Target, carboxymuconolactone decarboxylase from Bacteria: MRAYEALGEATQQAGPLDAKTRALAKLGIAVGAWREGAVHSHTRRALDAGCSPDEIRHVVLLATTTLGFPSMMAALTWVEDVLQKK
Starting binder, a nanobody: QVQLQESGGGLVQAGGSLRLSCAASGRTSSIYLMGWFRQAPGKEREFVATILWRYDLTYYTDSVKGRFTISRDNAKNTVYLQMNSLKPDDTAVYYCAAALKLSPSMDLRKWFDYWGQGTQVTVSS

Folding the sequences together gives this model.
Amino acid sequence: MRAYEALGEATQQAGPLDAKTRALAKLGIAVGAWREGAVHSHTRRALDAGCSPDEIRHVVLLATTTLGFPSMMAALTWVEDVLQKK
Amino acid sequence: QVQLQESGGGLVQAGGSLRLSCAASGRTSSIYLMGWFRQAPGKEREFVATILWRYDLTYYTDSVKGRFTISRDNAKNTVYLQMNSLKPDDTAVYYCAAALKLSPSMDLRKWFDYWGQGTQVTVSS
């Protein structure tokens, strides 16, 4: 297990948020960091935690006033890369 | 696959108002974005406003905030641009644009695949 993965596990256990809430929060952090790979990864993790595609999209839309509309739209394409995979 | 037809342009005095309309036909159920751009003589086509169709989420260039309102009529597949407090600097050909899919780009013009023919707006002092 890599060191940052061990830290990730510890932070999950550090507080009271449930799995779905943690997954959406971490997706929001990834969107705010504006890192494509992180957004792909956390979209998959949110799906695994039982979050719906609409819940995941809503997290991205919330970033509009923080990142600006063009940057939010880019993050939306990264989420859609995962959600529209068949 | 989508055709766009603009209307509502014309001549108006400074301080006046106009409402532009853009009716979409064809594969309208697939529309993701619609928006308005404008082009003054000798200048590049510049972004004015857009609406993320499903969510009714709007975005404006700074120079039109508070004066222009983009809106939609989903039943008519039509987007509107209500332009209030018009200034001579708003004089341009206004183009309707639509996108059926998201395309990443820093250039907002590249987000849109379909364009109308343009409608002239002239604001006299």
């Amino acid at each position: 297990m890599r060191a940052y993965e061990a830290l990730g596990e510890a932070t999950q256990q550090a507080g009271p948020l449930d799995a779905k809430t943690r997954a959406l929060a971490k997706l929001g952090i990834a969107v705010g960091a504006w890192r494509e790979g992180a957004v792909h990864s956390h979209t998959r993790r949110a799906l695994d935690a039982g979050c719906s595609p609409d819940e995941i999209r809503h997290v991205v839309l919330l970033a509009t006033t923080t990142l600006g509309f063009p940057s939010m739209m880019a993050a939306l394409t990264w989420v859609e890369d995962v959600l529209q995979k068949k | 696959q989508v055709q766009l037809q603009e209307s509502g342009g014309g001549l108006v005095q400074a301080g006046g108002s106009l409402r532009l309309s853009c009716a979409a036909s064809g594969r309208t159920s697939s529309i993701y974005l619609m928006g308005w751009f404008r082009q003054a003589p000798g200048k590049e086509r510049e972004f004015v406003a857009t609406i993320l169709w499903r969510y009714d989420l709007t975005y404006y260039t700074d120079s039109v905030k508070g004066r222009f309102t983009i809106s939609r009529d989903n039943a008519k597949n039509t987007v509107y641009l209500q332009m209030n407090s018009l200034k001579p600097d708003d004089t341009a050909v206004y183009y309707c644009a639509a996108a059926l899919k998201l395309s990443p780009s820093m250039d907002l013009r590249k987000w849109f695949d379909y364009w109308g023919q343009g409608t002239q707006v002239t604001v006299s002092s």

Every structure, contact and effect on binding described here is computed, and none has been measured.

The first mutant carries the substitutions L33M/Y59F in the binder, and it ranks lower than the starting design, which therefore stays the running best. With residues counted sequentially along each chain, L33 lies in CDR1 and packs against the target's M73, while Y59 lies in CDR2 and covers the target's F69 and P70. Both replacements remain nonpolar, and F59 differs from tyrosine only by the missing hydroxyl. The model does not settle on a reliable placement for the mutant, so its new contacts cannot be read. The contacts do not explain the drop, and the two substitutions cannot be separated.

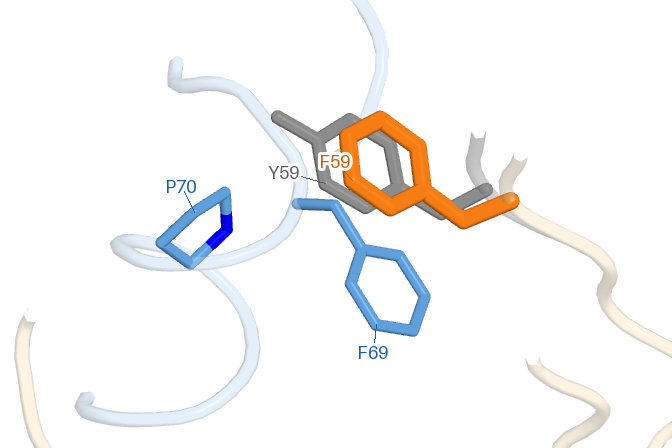
Close-up of Y59F near the target's F69 and P70, with the old side chain in gray, the new one in orange and the target's residues in blue. The close-ups each come from a single predicted structure, whose polar contacts are dashed; the discussion ignores those that don't recur across predictions.

Y55W/L57I changes two CDR2 residues that both pack on the target's L61. This mutant ranks higher than the starting design and becomes the running best. W55 keeps L61 and also lies against the target's R57; I57 keeps L61 and adds F69, a residue that the neighboring L52 now touches as well. A likely reason is that the larger indole covers more of the target's surface while isoleucine stays greasy enough for the same nonpolar patch. The pair is carried forward together, so neither substitution can claim the gain alone.

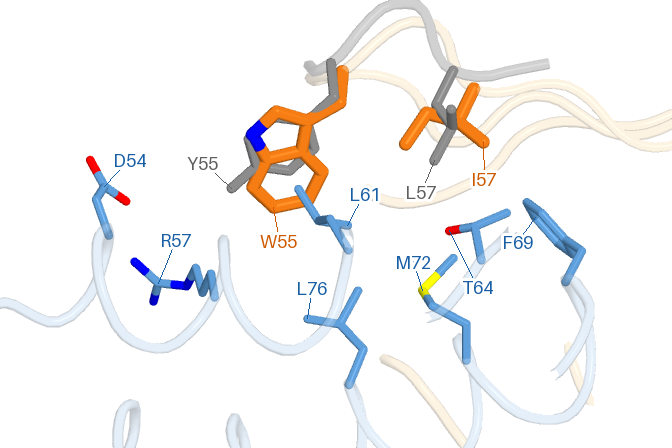
Close-up of Y55W and L57I with the target's R57, L61 and F69 among the residues drawn.

The next mutant tests larger side chains at two nonpolar contacts, I57W in CDR2 and L102F in CDR3. It ranks far lower, and the running best is unchanged. Before the change, I57 packs on the target's L61 and F69, and L102 packs on the target's L76 and T77. Afterward the prediction offers no dependable arrangement of the two proteins. Both new side chains are nonpolar, so polarity is not the problem; the added bulk may be more than these sites accommodate, though the data do not show which of the two is responsible.

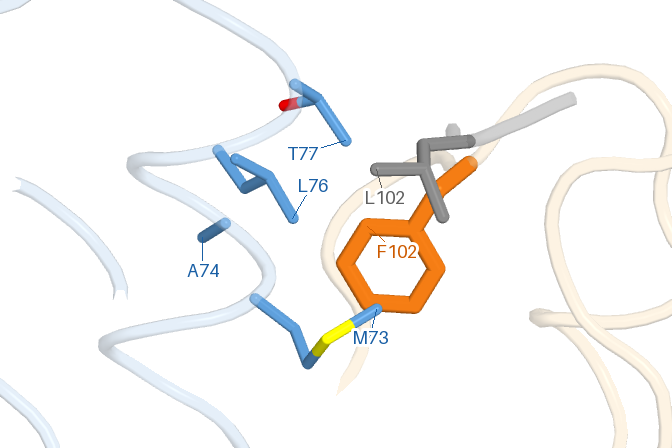
Close-up of L102F with the target's M73, A74, L76 and T77.

T58H/S103T moves to the margins of the interface. T58, in CDR2, only grazes the target's F69, and S103, in CDR3, only grazes T77. The mutant ranks level with the running best, so it is not carried forward. H58 and T103 make the same marginal contacts as the residues they replace. Side chains with so little contact probably have little influence on the predicted binding, which would fit the flat result.

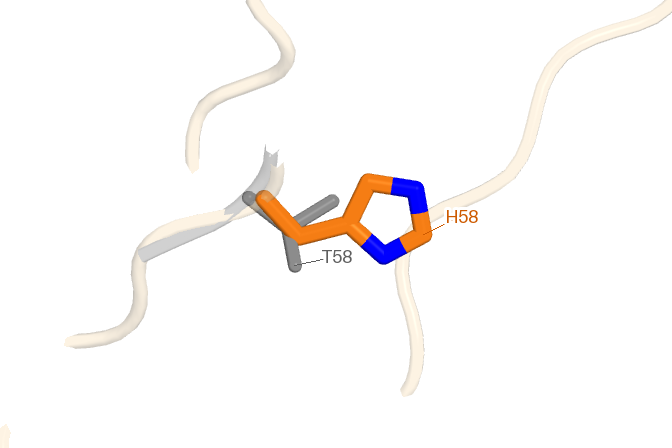
Close-up of T58H, where no target residue is close enough to be drawn.

L33Y/W111M exchanges a leucine for an aromatic residue in CDR1 and an aromatic residue for a flexible one in CDR3. Against the running best, it ranks far lower and is set aside. Y33 still packs on the target's M73, as leucine does. W111, however, spans the target's F69, P70 and M73, and M111 keeps only M73. Small contacts appear elsewhere, including W55 with L76 and P104 with A74, while I57 loses F69. The inference is that methionine is too narrow to replace the broad tryptophan surface, but a cost from Y33 cannot be excluded.

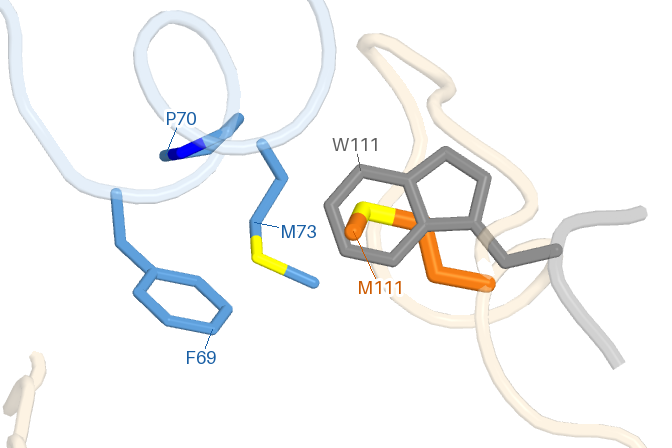
Close-up of W111M with the target's F69, P70 and M73.

In the mutant Y59R/S103L, a positive charge enters CDR2 at a site facing the target's F69 and P70, and a larger nonpolar residue enters CDR3. The outcome is a far lower rank, leaving the running best in place. R59 holds on to F69 but gives up P70, and L103 touches T77 as lightly as serine does. M106 of the binder picks up the target's W34 and P70, evidently without making good the loss. Arginine's charge is probably a poor match for a nonpolar patch, although S103L changes at the same time.

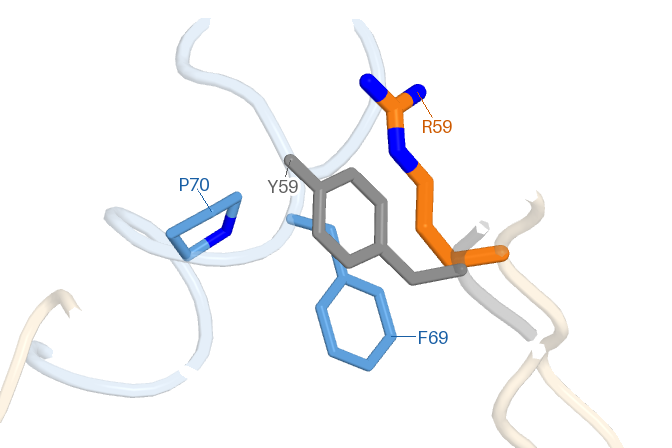
Close-up of Y59R with the target's F69 and P70.

I57W returns, this time joined by P104S in CDR3. I57 sits on the target's L61 and F69, and P104 rests on T77. This mutant, too, ranks far lower than the running best, which is retained. No trustworthy pose emerges, so the fate of either contact is unknown. Tryptophan at 57 now appears in two poorly ranked mutants with different partners, which strengthens the suspicion that it is too large there without proving it. Serine also replaces a nonpolar ring with a small polar group, so it may contribute.

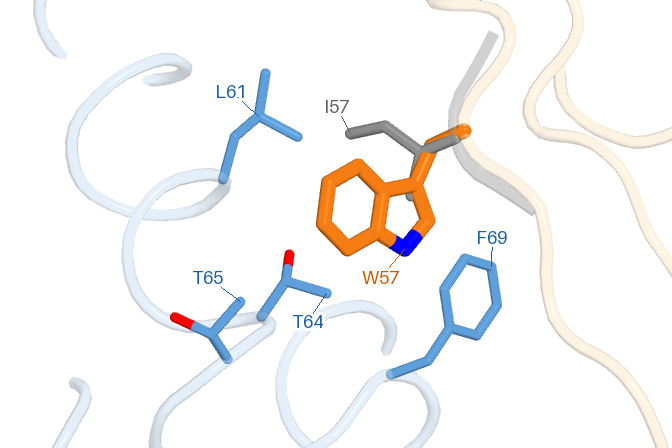
Close-up of I57W, laid onto the earlier design's pose, with the target's L61, T64, T65 and F69.

L33Y/Y59I puts an aromatic residue in CDR1 and removes one from CDR2. The mutant falls far below the running best and is not kept. In the running best, L33 packs on the target's M73 and Y59 on F69 and P70; in the mutant, the modelled interface is too uncertain to assign contacts. Isoleucine is nonpolar but lacks a flat ring, and that may leave F69 and P70 less well covered. Y33 is again present, so the blame remains shared.

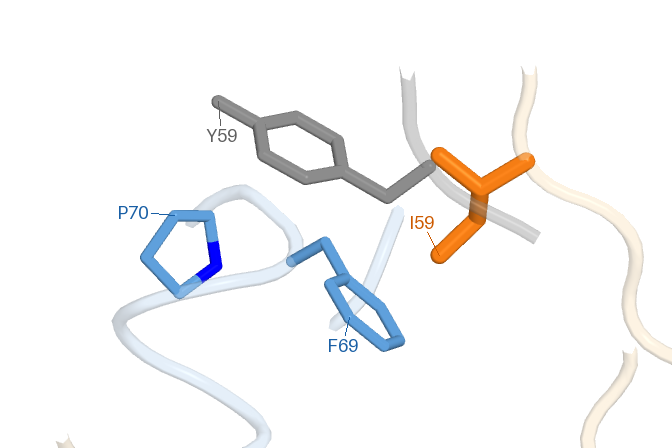
Close-up of Y59I with the target's F69 and P70.

L52F/W55F places phenylalanine at two CDR2 positions, enlarging one side chain and shrinking the other. It ranks far lower, and the running best stands. L52 has by now a broad nonpolar contact with the target's F69, M73 and L76, and W55 covers R57 and L61. The model finds no convincing placement for the mutant. Phenylalanine at 55 preserves aromaticity but gives up size, which is one possible reason for the loss; the pair alone cannot say whether F52 also does harm.

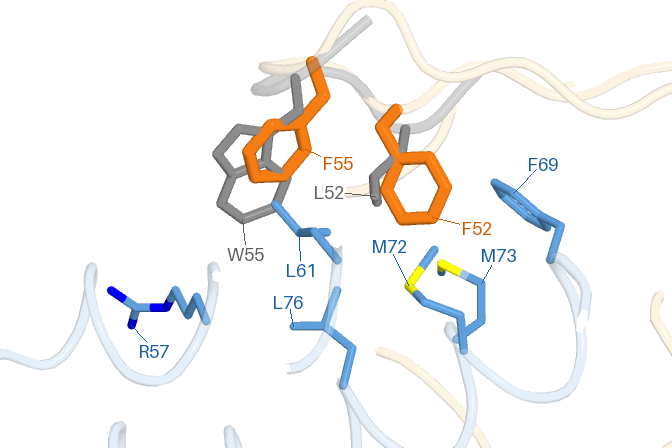
Close-up of L52F and W55F, laid onto the earlier design's pose, with the target's R57, L61, F69, M72, M73 and L76.

With Y59R/L102M, arginine is tried again at 59 alongside a flexible nonpolar residue at 102 in CDR3. The result is a far lower rank than the running best, which carries on unchanged. Y59 packs on the target's F69 and P70, L102 on L76 and T77, and neither replacement can be placed with confidence. The charge at 59 is the plainer mismatch, since arginine has now ranked poorly with two different partners. L102M is the gentler change, and its own effect stays hidden.

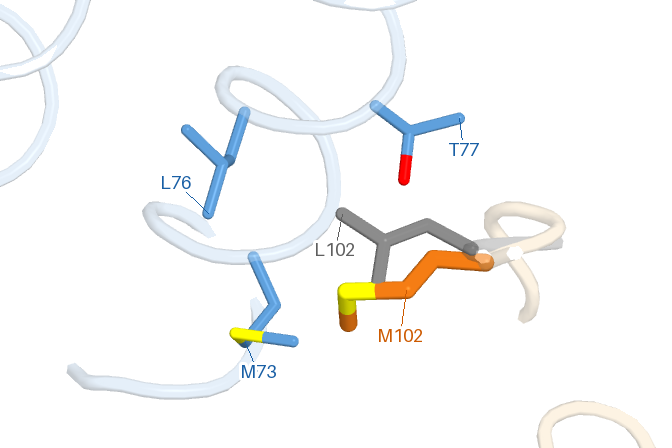
Close-up of L102M, laid onto the earlier design's pose, with the target's M73, L76 and T77.

L52F/Y59W enlarges two CDR2 side chains over the nonpolar part of the target. The mutant ranks higher and replaces the running best. F52 keeps F69, M73 and L76 and adds the target's L61 and M72, while W59 stays on F69 and P70. In exchange, L33 loses most of its hold on M73. The broader contact of F52 offers a plausible reason for the gain, but W59 arrives with it. F52 also appeared in the poorly ranked L52F/W55F, so its value may depend on what surrounds it.

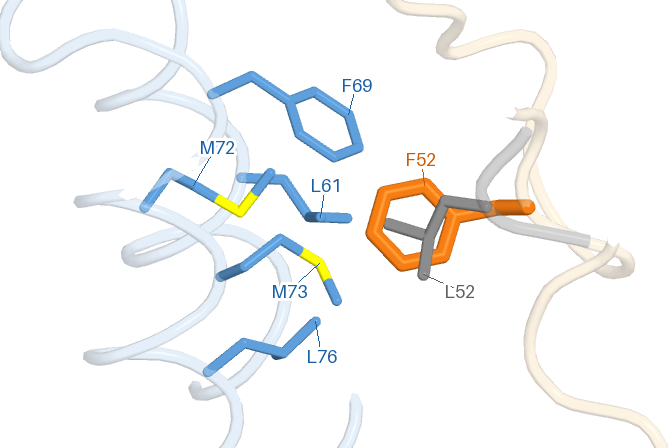
Close-up of L52F with the target's L61, F69, M72, M73 and L76.

L33I/I57L swaps nonpolar side chains of equal size but different branching, in CDR1 and CDR2. Despite this mildness, the mutant ranks far lower than the running best and is dropped. I33 packs on the target's M73, which L33 merely grazes at this stage. L57 retains F69 but loses L61. The lost contact with L61 points toward side-chain shape at 57 as a possible cause, yet the contacts alone hardly account for so large a fall.

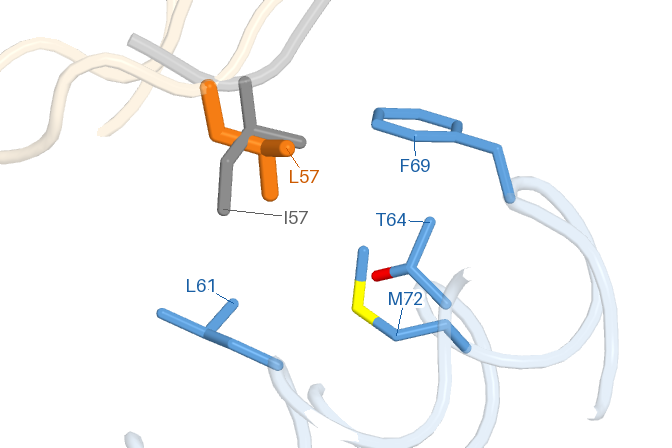
Close-up of I57L with the target's L61, T64, F69 and M72.

T50W/L102Q alters a small CDR2 residue that packs on the target's F69 and a CDR3 leucine that packs on M73, L76 and T77. The mutant ranks far below the running best, which remains as it was. No reliable interface is predicted. Glutamine is close to leucine in size but polar, so it probably fits poorly among these largely nonpolar neighbors. Tryptophan at 50 is a large increase in bulk and may matter just as much.

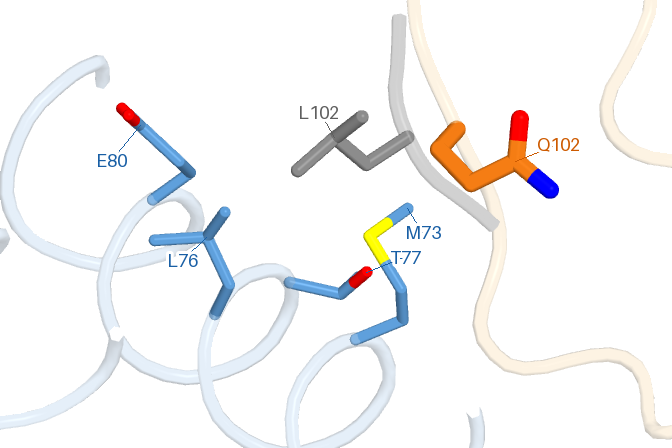
Close-up of L102Q, laid onto the earlier design's pose, with the target's M73, L76, T77 and E80.

Y32D/W55Q removes an aromatic residue from each of CDR1 and CDR2. Ranking far lower, it leaves the running best untouched. Y32 packs on the target's L76 and E80 and hydrogen-bonds to E80; W55 covers R57 and L61. The mutant's own contacts cannot be read with any confidence. Aspartate would bring a negative charge toward the negative E80, a likely source of repulsion, while glutamine gives up the nonpolar surface of tryptophan. Either could contribute.

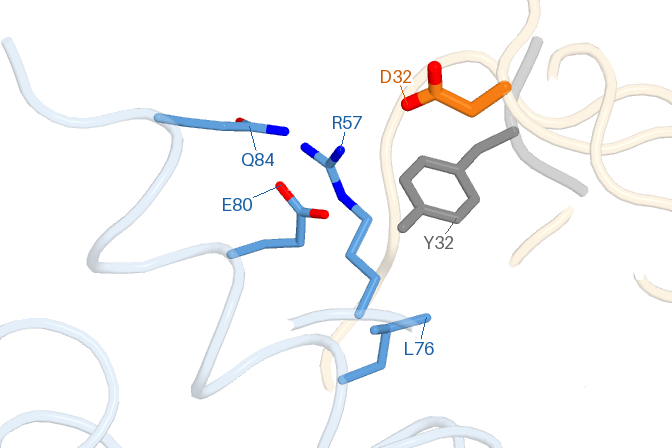
Close-up of Y32D with the target's R57, L76, E80 and Q84.

W53S/P104A trims two side chains, one in CDR2 and one in CDR3. This mutant ranks higher and becomes the running best. W53 has no steady contact with the target, and neither does S53. P104 packs on A74 and T77, of which A104 keeps only A74. Elsewhere, L33 regains M73 and L102 reaches E80, while Y32 no longer packs on L76 or E80. The gain does not come from more contact at the changed positions; small side chains seem to be accepted there, and the contacts leave the rest unexplained.

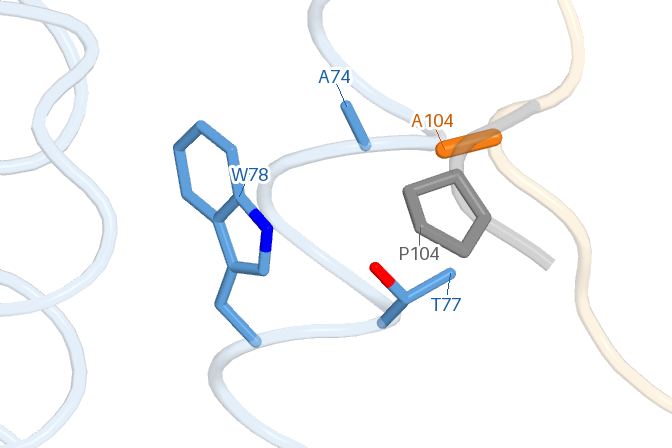
Close-up of P104A with the target's A74, T77 and W78.

W55L/S103Q tests a smaller nonpolar residue in CDR2 and a longer polar one in CDR3. The mutant ranks far lower, and the running best holds. W55 packs on the target's R57 and L61, whereas S103 only brushes M73 and T77. The prediction gives no dependable pose for the pair. Leucine remains nonpolar but lacks tryptophan's broad aromatic surface, so reduced coverage is a reasonable inference, with some allowance for Q103.

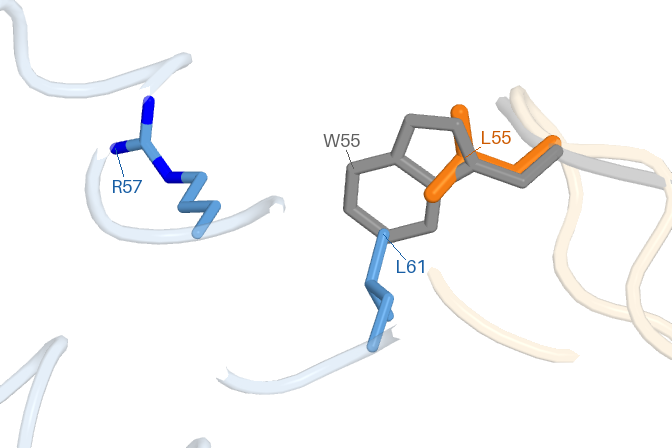
Close-up of W55L, laid onto the earlier design's pose, with the target's R57 and L61.

W55D/L102R introduces opposite charges at two major contacts. It, too, ranks far lower than the running best and is not carried forward. On paper, D55 could attract the target's R57 and R102 could attract E80. But W55 also packs on L61, and L102 on M73, L76 and T77, and the mutant has no confidently modelled interface. The likely lesson is that a possible charge pairing does not make up for lost nonpolar packing, though the two sites cannot be judged separately.

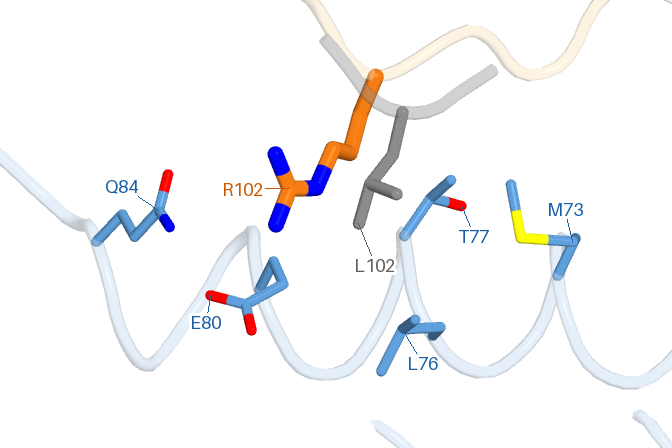
Close-up of L102R, laid onto the earlier design's pose, with the target's M73, L76, T77, E80 and Q84.

The overall best is the W53S/P104A mutant, which also carries Y55W, L57I, L52F and Y59W. It ranks far higher than the starting design, and its predicted interface is moderately confident.

Final binder: QVQLQESGGGLVQAGGSLRLSCAASGRTSSIYLMGWFRQAPGKEREFVATIFSRWDITWYTDSVKGRFTISRDNAKNTVYLQMNSLKPDDTAVYYCAAALKLSASMDLRKWFDYWGQGTQVTVSS

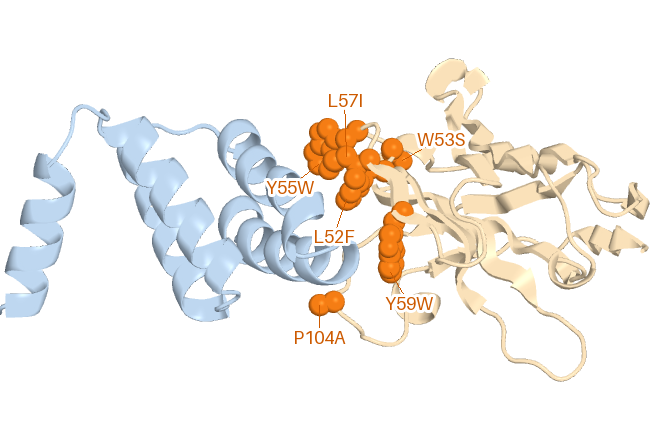
The whole final complex, with the target in pale blue, the binder in pale orange and the side chains that differ from the start as orange spheres.

The predictions favor a broad nonpolar surface laid across the target's helices, centered on L61, F69, P70, M73 and L76. CDR2 carries much of it: F52 spans the middle, W55 covers R57 and L61, I57 sits on L61 and F69, and W59 covers F69 and P70. At 55, phenylalanine, leucine, glutamine and aspartate all rank far lower; at 59, arginine and isoleucine do too, and phenylalanine ranks lower. Large aromatic residues therefore look best at both sites, although every one of these tests included a second substitution.

From CDR3, L102 and W111 supply further nonpolar contact. Phenylalanine, methionine, glutamine and arginine at 102 all belong to mutants that rank far lower, so leucine is the safest choice, while W111 has a single, paired test against methionine. L33 is best left as leucine, and isoleucine is favored at 57 over tryptophan, with leucine there less clearly disfavored. Near the edge, Y32 hydrogen-bonds to Q84 in the final model, and the unchanged R54 forms a salt bridge with D54 despite the nearby positive R57. Position 104 accepts a small alanine, and positions 53, 58 and 103 have little contact to lose. What the predictions advise against is charge or polarity within the nonpolar center, and added bulk at 57; because the substitutions came in pairs, each of these remains a tendency rather than a rule.